The target is the lamin tail domain (LTD) of human prelamin-A/C, an immunoglobulin-like domain from a protein of the nuclear lamina. The binding site lies along its N-terminal strand and takes in a strand near its C-terminus and some adjoining loop residues.

Target sequence: SSFSQHARTSGRVAVEEVDEEGKFVRLRNKSNEDQSMGNWQIKRQNGDDPLLTYRFPPKFTLKAGQVVTIWAAGAGATHSPPTDLVWKAQNTWGCGNSLRTALINSTGEEVAMRKLVR

Starting design, a 93-residue minibinder: MAKLLDDELLKVRVFYLSGGVERTADLTAETAEEIAEKIVKLVEKYKATAISAEAIGQPDVEMSASLSKDAKTLSISFRNKKDDIDFEFIQRF

Backbone model:
């Protein structure tokens, strides 16, 4: 029943929490400045499964200190920007023993990640 | 992903309690993840019940390590203050 989590952040926004049941990914703006996230992506790698890619709306800003939760469609959440976004095309973020979630900025750089290993 | 340090090895001193005896170990690695893995192995090998750690000779790097009271959860963090890069690691045994 051992597990580990690794997280790395090189920008304003961290991957704060990844639901082990695949319901959501949660991001936090850890800084005192707002972050425009239009055209940013979240890339999710579950073990050897095909890569999943979520794309933020063209005009989305995560305000200083705030949290946004990106729900899979099957989680039953309501789409309520700016705090809750629903990924309508994807029933689950997925589960497994190795879950890597990465935040990709508009120029294609990985600026944050969180990996869960069981 | 940005490295914690460019072209430098991370050097860490770990203080741990094993069988009631205080011990130290110096660890070197290229990445924060490698240091964290070495600390995990140290905790397992010596059945550490308390731990702390500090970066050596790297004034821009802050780090910490701790074990929970039941010694089942190891928490490690690094921060490069100059480049504003954070690394967090949690191991449940």
């Amino acid at each position: 029943s051992s597990f580990s989590q690794h997280a790395r952040t090189s920008g304003r926004v961290a991957v704060e929490e990844v639901d082990e049941e695949g319901k959501f990914v949660r991001l936090r703006n850890k800084s005192n400045e707002d972050q425009s996230m239009g055209n940013w992506q979240i890339k999710r790698q579950n073990g050897d499964d095909p890569l999943l890619t979520y794309r933020f709306p063209p005009k989305f800003t995560l305000k200083a200190g705030q949290v946004v939760t990106i729900w899979a469609a099957g989680a039953g959440a309501t789409h309520s920007p700016p705090t809750d976004l629903v990924w309508k095309a994807q029933n689950t973020w997925g589960c497994g023993n190795s879950l890597r979630t990465a935040l990709i900025n508009s120029t294609g750089e990985e600026v944050a990640m969180r990996k869960l290993v069981r | 992903m940005a490295k914690l340090l460019d072209d430098e090895l991370l050097k860490v001193r770990v203080f741990y309690l094993s069988g009631g005896v205080e011990r130290t170990a110096d660890l070197t690695a290229e990445t924060a993840e490698e240091i964290a893995e070495k600390i995990v192995k140290l905790v397992e090998k010596y059945k550490a019940t308390a731990i702390s750690a500090e970066a050596i000779g790297q004034p821009d790097v802050e780090m910490s390590a701790s074990l929970s009271k039941d010694a089942k959860t190891l928490s490690i963090s690094f921060r490069n203050k100059k480049d504003d890069i954070d690394f967090e690691f949690i191991q449940r045994f």

All structures and effects on binding described here are computed rather than measured, with each outcome resting on how a structure prediction model judges the interface.

In the starting design, the binder's sixth strand pairs with the target's N-terminal strand. Binder Asp86, Glu88, Ile90 and Arg92 form backbone hydrogen bonds with target Thr9, Ala7, Gln5 and Phe3, respectively. Among the binder's side chains, Asp86 and Glu88 form salt bridges with target Lys30 and Arg114, and Phe89 lies against target Ser4 and His6. At the binder's other end, Met1 rests on target Arg8, Glu110 and Ala112. Each mutant is made from the best design so far and compared with it, and its mutations are kept only if the prediction improves.

## Mutant 1: M1L

M1L leaves predicted affinity about the same. Like methionine, binder Leu1 lies against target Arg8 and Glu110, although it trades Ala112 for Val111. Either nonpolar side chain appears to suit this patch, and Met1 stays.

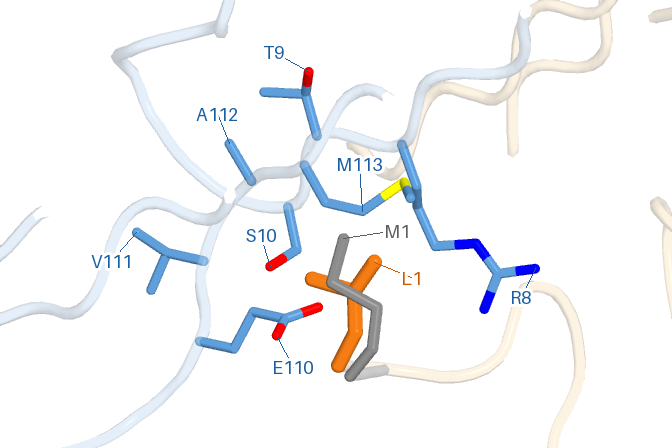
M1L, with the old side chain in gray, the new one in orange and target residues, including Arg8, Glu110, Val111 and Ala112, in blue. Throughout, dashed lines are the polar contacts of just the one model drawn; only those that persist from model to model count as bonds in the text.

## Mutant 2: M1K+E88W+F93N

With M1K+E88W+F93N, the modelled interaction is about as strong as before, but the binder docks differently. Its Lys1 only grazes target His6, and Asn93 has no lasting contact. Binder Trp88 lies against target Phe3 and Gln5, pairing its backbone with Gln5 instead of Ala7. Similar predictions can therefore hide different interfaces.

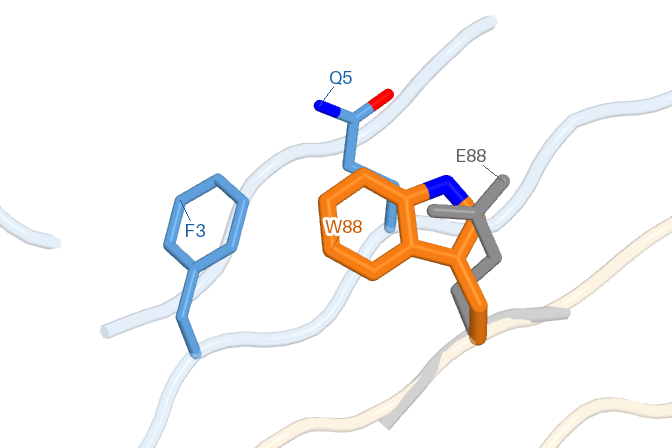
E88W near target Phe3 and Gln5, with the old binder laid onto the new pose.

## Mutant 3: E88F+F89H

E88F+F89H is predicted to diminish binding greatly. The binder gives up both the acid that pairs with target Arg114 and the phenyl ring that covers target Ser4 and His6. The model cannot place this mutant reliably, so its new contacts cannot be interpreted, and the blame cannot be divided between the mutations.

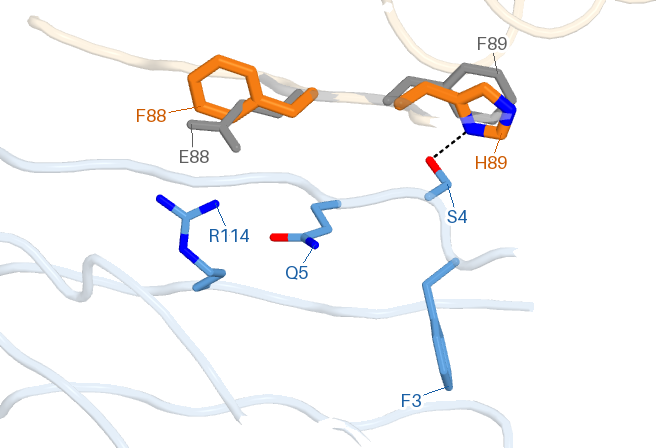
E88F+F89H with target Phe3, Ser4, Gln5 and Arg114, the old binder superimposed on the new pose.

## Mutant 4: Q91H

Q91H makes no appreciable difference to predicted binding. Binder Gln91 hydrogen-bonds to the backbone of target Phe3, whereas His91 bonds to target Ser4. This looks like an even exchange of polar contacts.

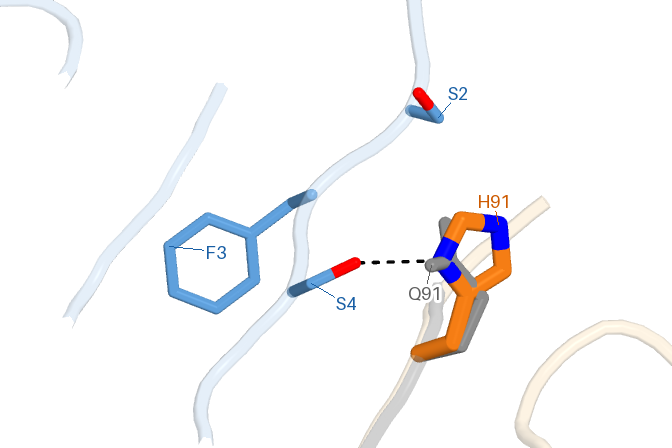
Q91H beside target Ser2, Phe3 and Ser4.

## Mutant 5: E88W+F93N

For E88W+F93N, predicted affinity holds level. Binder Trp88 keeps the backbone bond to target Ala7 but loses the Arg114 salt bridge, while position 93 still only brushes target Ser2. Binder Asp84 gains a salt bridge with target Lys30, and Asp86 adds hydrogen bonds to target Thr9. These may offset the missing charge pair and contacts lost at target Phe3 and Ser4.

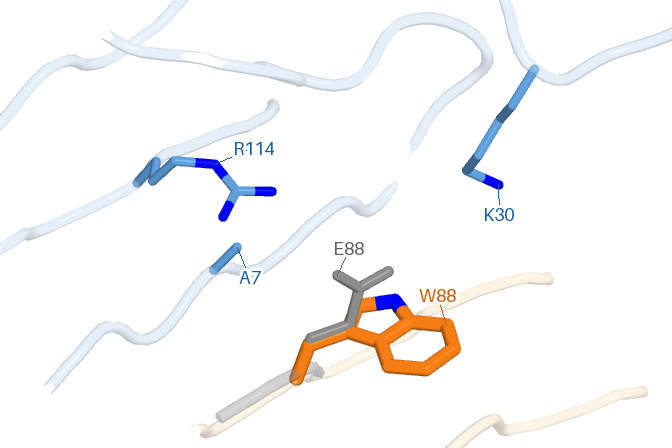
E88W with target Ala7, Lys30 and Arg114.

## Mutant 6: E88S+I90Q+Q91L

E88S+I90Q+Q91L weakens the modelled interaction. Backbone pairing survives at binder positions 88 and 90, but serine cannot form the salt bridge to target Arg114, and Leu91 replaces a hydrogen bond to target Phe3 with packing on Ser4. Mutant 5 tolerates losing both of those bonds, so their absence is an incomplete explanation.

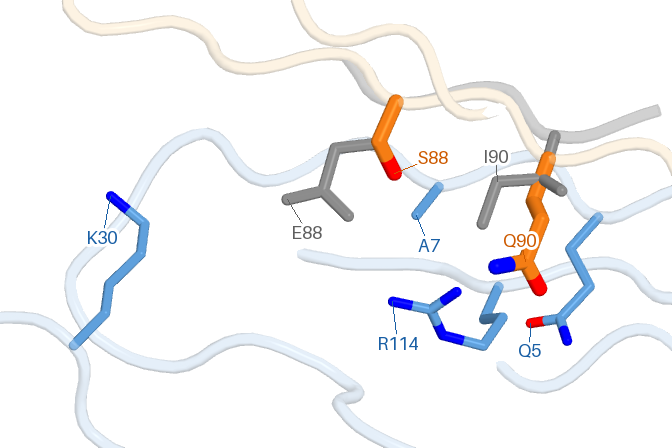
E88S+I90Q with target Gln5, Ala7, Lys30 and Arg114.

## Mutant 7: M1L+F89H

With M1L+F89H, predicted affinity is lower. Binder Leu1 makes no persistent contact here. His89 touches and hydrogen-bonds to target His6, but lacks phenylalanine's packing against Ser4. Since M1L alone is neutral, the smaller, more polar ring at 89 is the likelier cause.

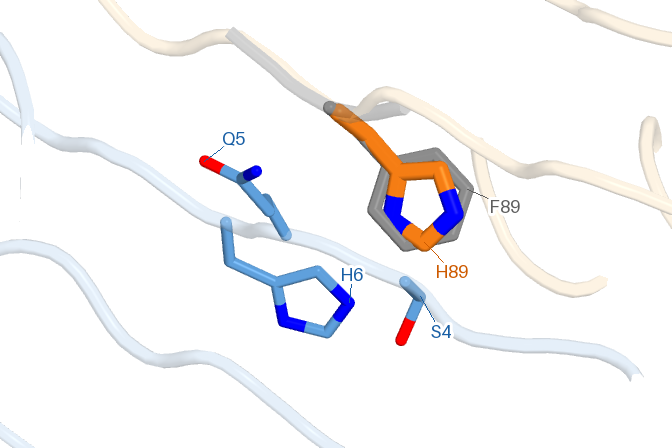
F89H beside target Ser4, Gln5 and His6.

## Mutant 8: F89S

F89S on its own is predicted to diminish binding. Binder Ser89 contacts and hydrogen-bonds to target His6 but no longer covers Ser4, and binder Arg92 loses its packing against target Phe3. As with histidine, a new hydrogen bond seems a poor substitute for a large nonpolar surface. The starting design is still the best design so far.

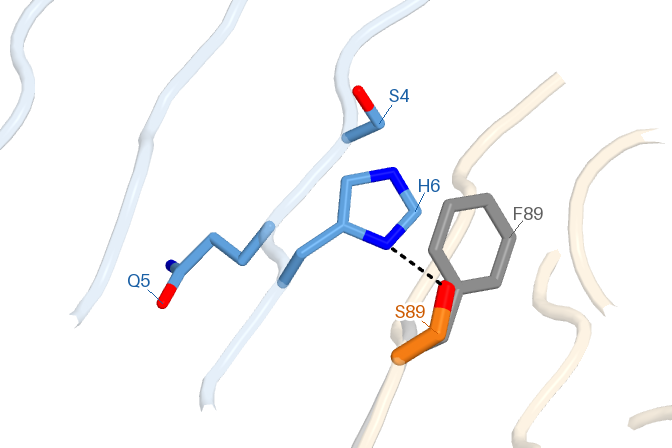
F89S beside target Ser4, Gln5 and His6.

## Mutant 9: L4F+I90S+Q91H

L4F+I90S+Q91H is predicted to boost binding, and all three mutations carry forward. Binder Phe4, like leucine, only skims target Arg8. Ser90 keeps the bond to target Gln5, which uses main-chain atoms, and His91 again bonds to target Ser4. Elsewhere, binder Ile85 gains packing against target Arg8 while Arg92 loses it against target Phe3. Q91H alone is neutral, so the gain presumably needs at least one of the other mutations, but the contacts do not say which.

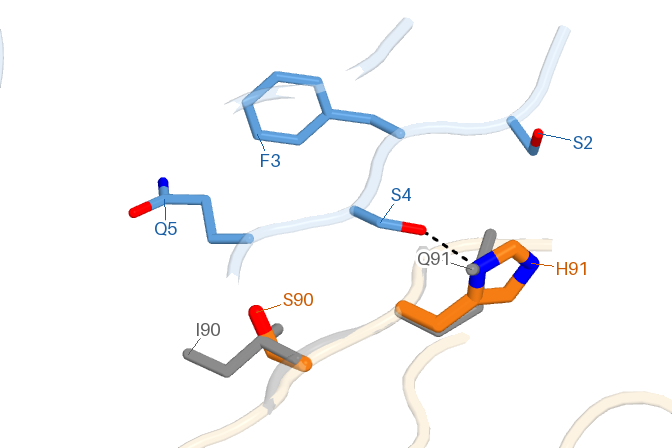
I90S+Q91H alongside target Ser2, Phe3, Ser4 and Gln5.

## Mutant 10: A2Y

A2Y lowers predicted affinity slightly. Binder Ala2 hardly reaches target Arg8, whereas Tyr2 lies against Arg8 and Glu110 and hydrogen-bonds to the latter. These added contacts do not explain the decline, a reminder that touching more of the target need not help.

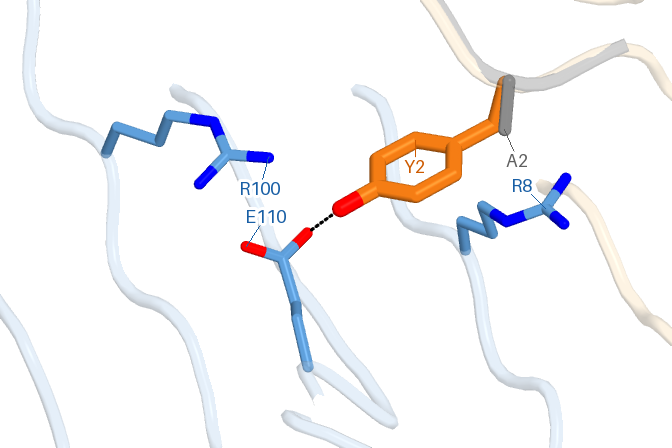
A2Y with target Arg8, Arg100 and Glu110.

## Mutant 11: F4K+D86E+H91Q

With F4K+D86E+H91Q, the modelled interaction gets much weaker. Binder Glu86 retains both the backbone bond to target Thr9 and the salt bridge to Lys30. However, Lys4 has no stable contact, and Gln91 loses the hydrogen bond to target Ser4. Binder Glu33 and Phe89 both stop packing against target His6. New salt bridges, from binder Glu33 to target Arg8 and binder Glu88 to target Lys30, apparently cannot compensate.

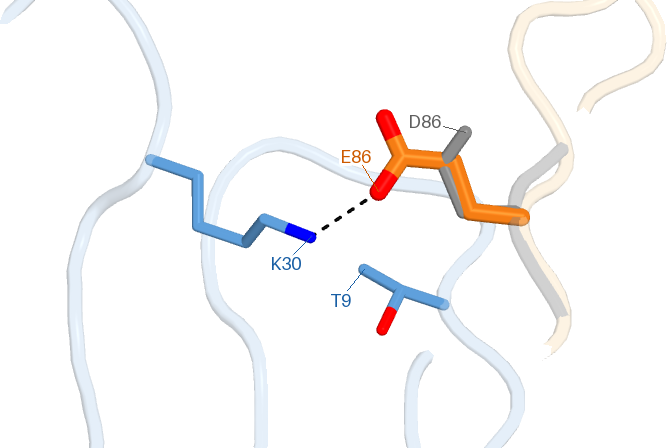
D86E with target Thr9 and Lys30.

## Mutant 12: H91Q+R92K

H91Q+R92K gives a lower predicted affinity. Binder Lys92 preserves the backbone bond to target Phe3 and also packs against it. Gln91 again lacks the bond to target Ser4, and binder Glu33 comes away from target His6. Together with mutant 11, this suggests that His91 matters in this background, although neither mutant isolates it.

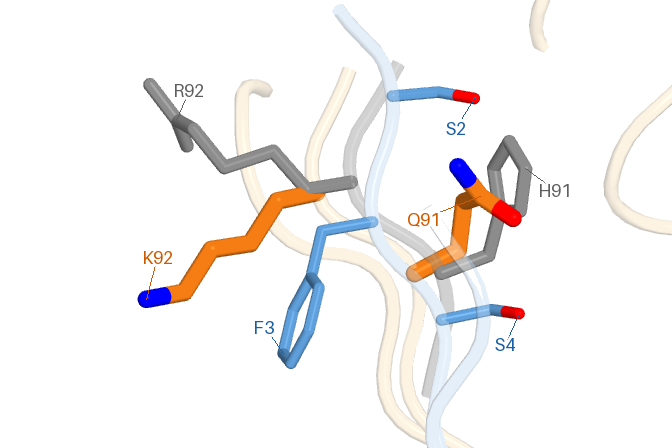
H91Q+R92K beside target Ser2, Phe3 and Ser4.

## Mutant 13: A2D+D84N+E88F

A2D+D84N+E88F is predicted to diminish binding. The binder strand slips by two residues, so that positions 84, 86 and 88 now pair with target Thr9, Ala7 and Gln5. Binder Asp2 gains a salt bridge with target Arg8, but Asp86 loses its own with target Lys30, and binder Arg79 comes close to that lysine. Exchanging an attraction for a like-charge neighbour plausibly contributes to the loss.

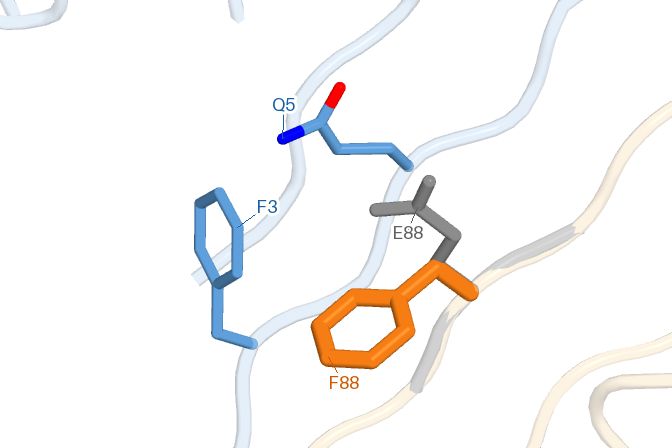
E88F near target Phe3 and Gln5, with the old binder overlaid on the new pose.

## Mutant 14: A32P

With A32P, predicted affinity is higher, and this becomes the best design so far. Position 32, in the binder's first helix, makes no sustained target contact as either residue. The change appears at binder Met1, which gains packing against target Arg8, Thr9 and Glu110. Proline restricts the backbone and is often comfortable at the start of a helix, so it may act indirectly by settling the binder's shape.

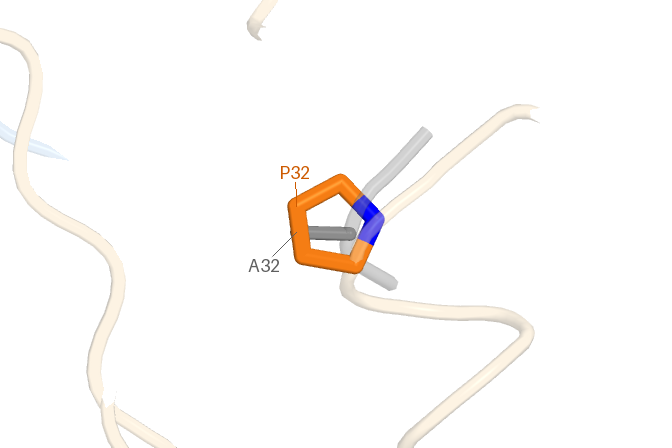
A32P, with no target residue close enough to be drawn.

## Mutant 15: M1L+F89M

M1L+F89M leaves the strength of the modelled interaction essentially unchanged and is not kept. Binder Leu1 holds target Arg8, Glu110 and Val111 but lets go of Thr9 and Ala112. Met89 packs against target His6 without reaching Ser4. Histidine and serine also miss Ser4 and fare worse, which suggests that nonpolar bulk at 89 matters more than that particular contact.

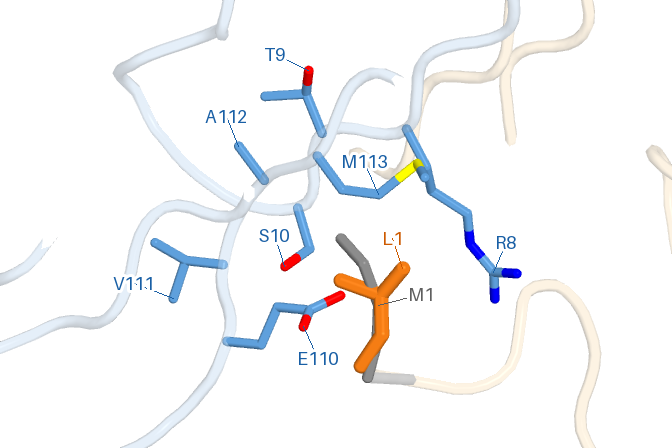
M1L with target residues including Arg8, Thr9, Glu110, Val111 and Ala112.

## Mutant 16: L42I

L42I has no clear effect on predicted affinity, so Leu42 stays. Neither isomer at this position in the binder's first helix keeps in touch with the target. Binder Arg92 regains packing against target Phe3, without evident benefit.

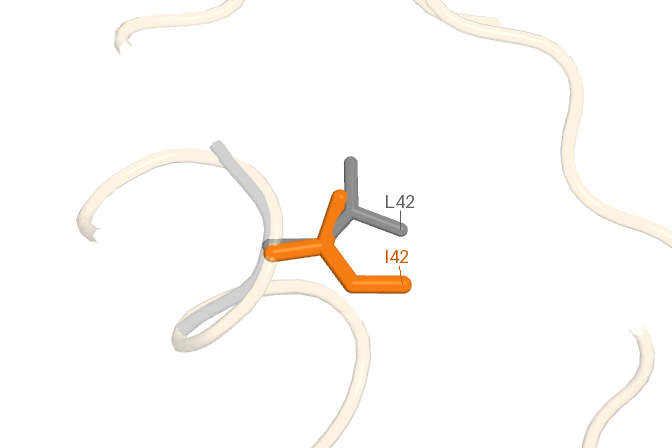
L42I, with no target residue near enough to show.

## Mutant 17: M1N+A2E+E33N

After M1N+A2E+E33N, predicted binding is much the same. Binder Asn1 replaces methionine's broad packing with hydrogen bonds to target Arg8 and Glu110. Glu2 loses the backbone bond that Ala2 makes to target Arg8 in the best design so far, but binder Lys3 supplies one. Asn33 gives up a salt bridge with target Arg8, while touching and hydrogen-bonding to His6. One set of contacts seems to stand in for another, and the mutations are not kept.

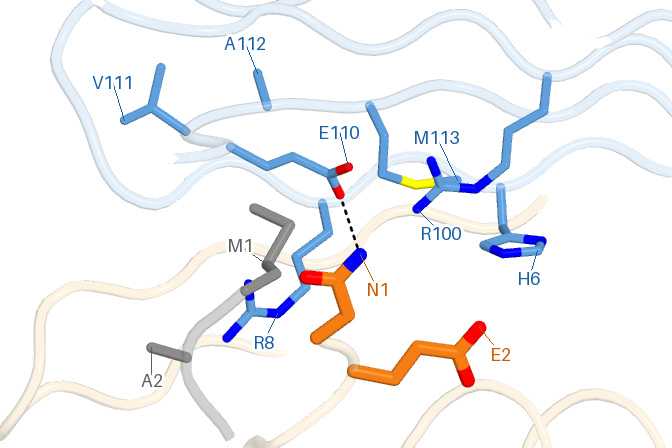
M1N+A2E with target residues including His6, Arg8 and Glu110.

## Mutant 18: F4A+D86G+F89Q

F4A+D86G+F89Q sharply lowers predicted affinity. Binder Gly86 still pairs with target Thr9 but has no charge to offer Lys30, and glycine's flexibility may loosen the strand. Gln89 places a polar group against target His6 and hydrogen-bonds to Ser4. Binder Ala4 has no regular contact, and Met1 loses its packing against target Arg8, Thr9 and Glu110. Several of these changes probably add up.

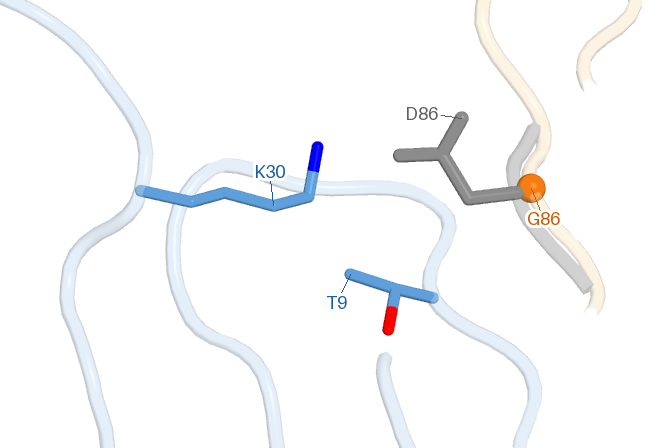
D86G with target Thr9 and Lys30.

## Mutant 19: L42I+F78M

With L42I+F78M, the modelled interaction gets slightly stronger, and both mutations are kept. Neither position 42 nor position 78, in the binder's fifth strand, holds a target contact before or after. Binder Pro32 now rests against target Arg8, perhaps through a small repacking within the binder. Because L42I alone is neutral, the gain probably comes from F78M, by itself or together with Ile42.

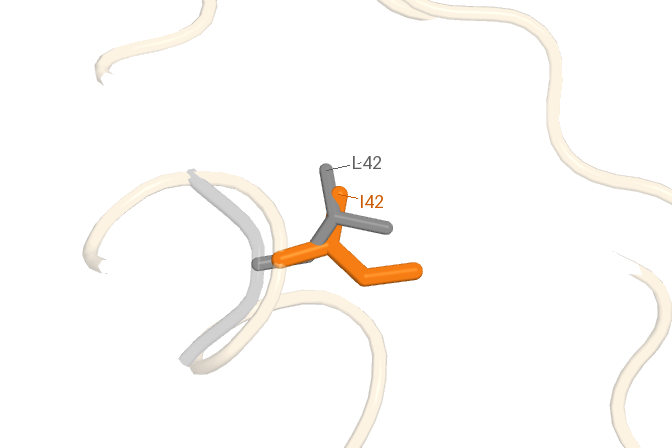
L42I, with no target residue within drawing distance.

## What the predictions favor

Mutant 19 is the best design overall. It carries L4F+A32P+L42I+F78M+I90S+Q91H, its interface is modelled with confidence, and its predicted affinity is far higher than that of the starting design.

Final design: MAKFLDDELLKVRVFYLSGGVERTADLTAETPEEIAEKIVKIVEKYKATAISAEAIGQPDVEMSASLSKDAKTLSISMRNKKDDIDFEFSHRF

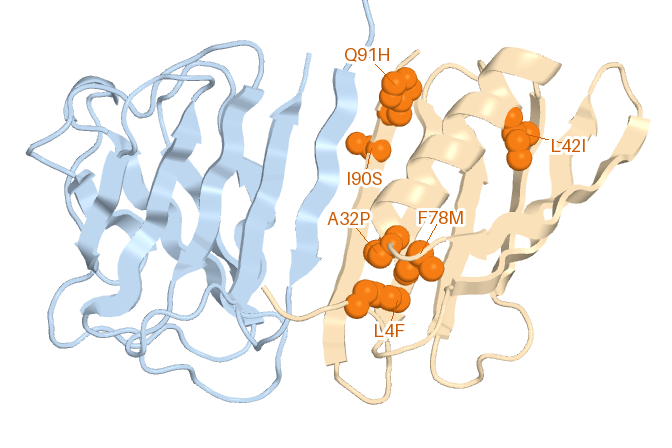
The whole final complex, with the target in pale blue, the binder in pale orange and side chains that differ from the start as orange spheres.

The predictions favor a binder strand whose positions 86, 88, 90 and 92 pair with target Thr9, Ala7, Gln5 and Phe3. On that strand, the clearest preference is for a large nonpolar side chain at 89, phenylalanine or methionine, against target His6. The best design also offers Asp86 to target Lys30, Glu88 to target Arg114 and a hydrogen-bonding His91 to target Ser4. The acid at 88 is replaceable in some settings, the support for Asp86 and His91 comes from combined mutations, and a small serine suffices at 90.

A second patch centres on target Arg8 and Glu110. Binder Met1 spreads across it, while the Ala2 backbone, Pro32 and Glu33 gather around Arg8. Leucine at position 1 or an alternative polar network does about as well. Changes within the binder, such as proline at 32 and methionine at 78 alongside Ile42, appear to support this patch.

The predictions argue against polar residues at 89 and, mildly, against tyrosine at 2. They also disfavor the tested combinations that replace Asp86, return His91 to glutamine or put phenylalanine at 88. An extra hydrogen bond or salt bridge is not enough reason to keep a mutation, since its predicted value depends on what happens to the packing and strand pairing around it.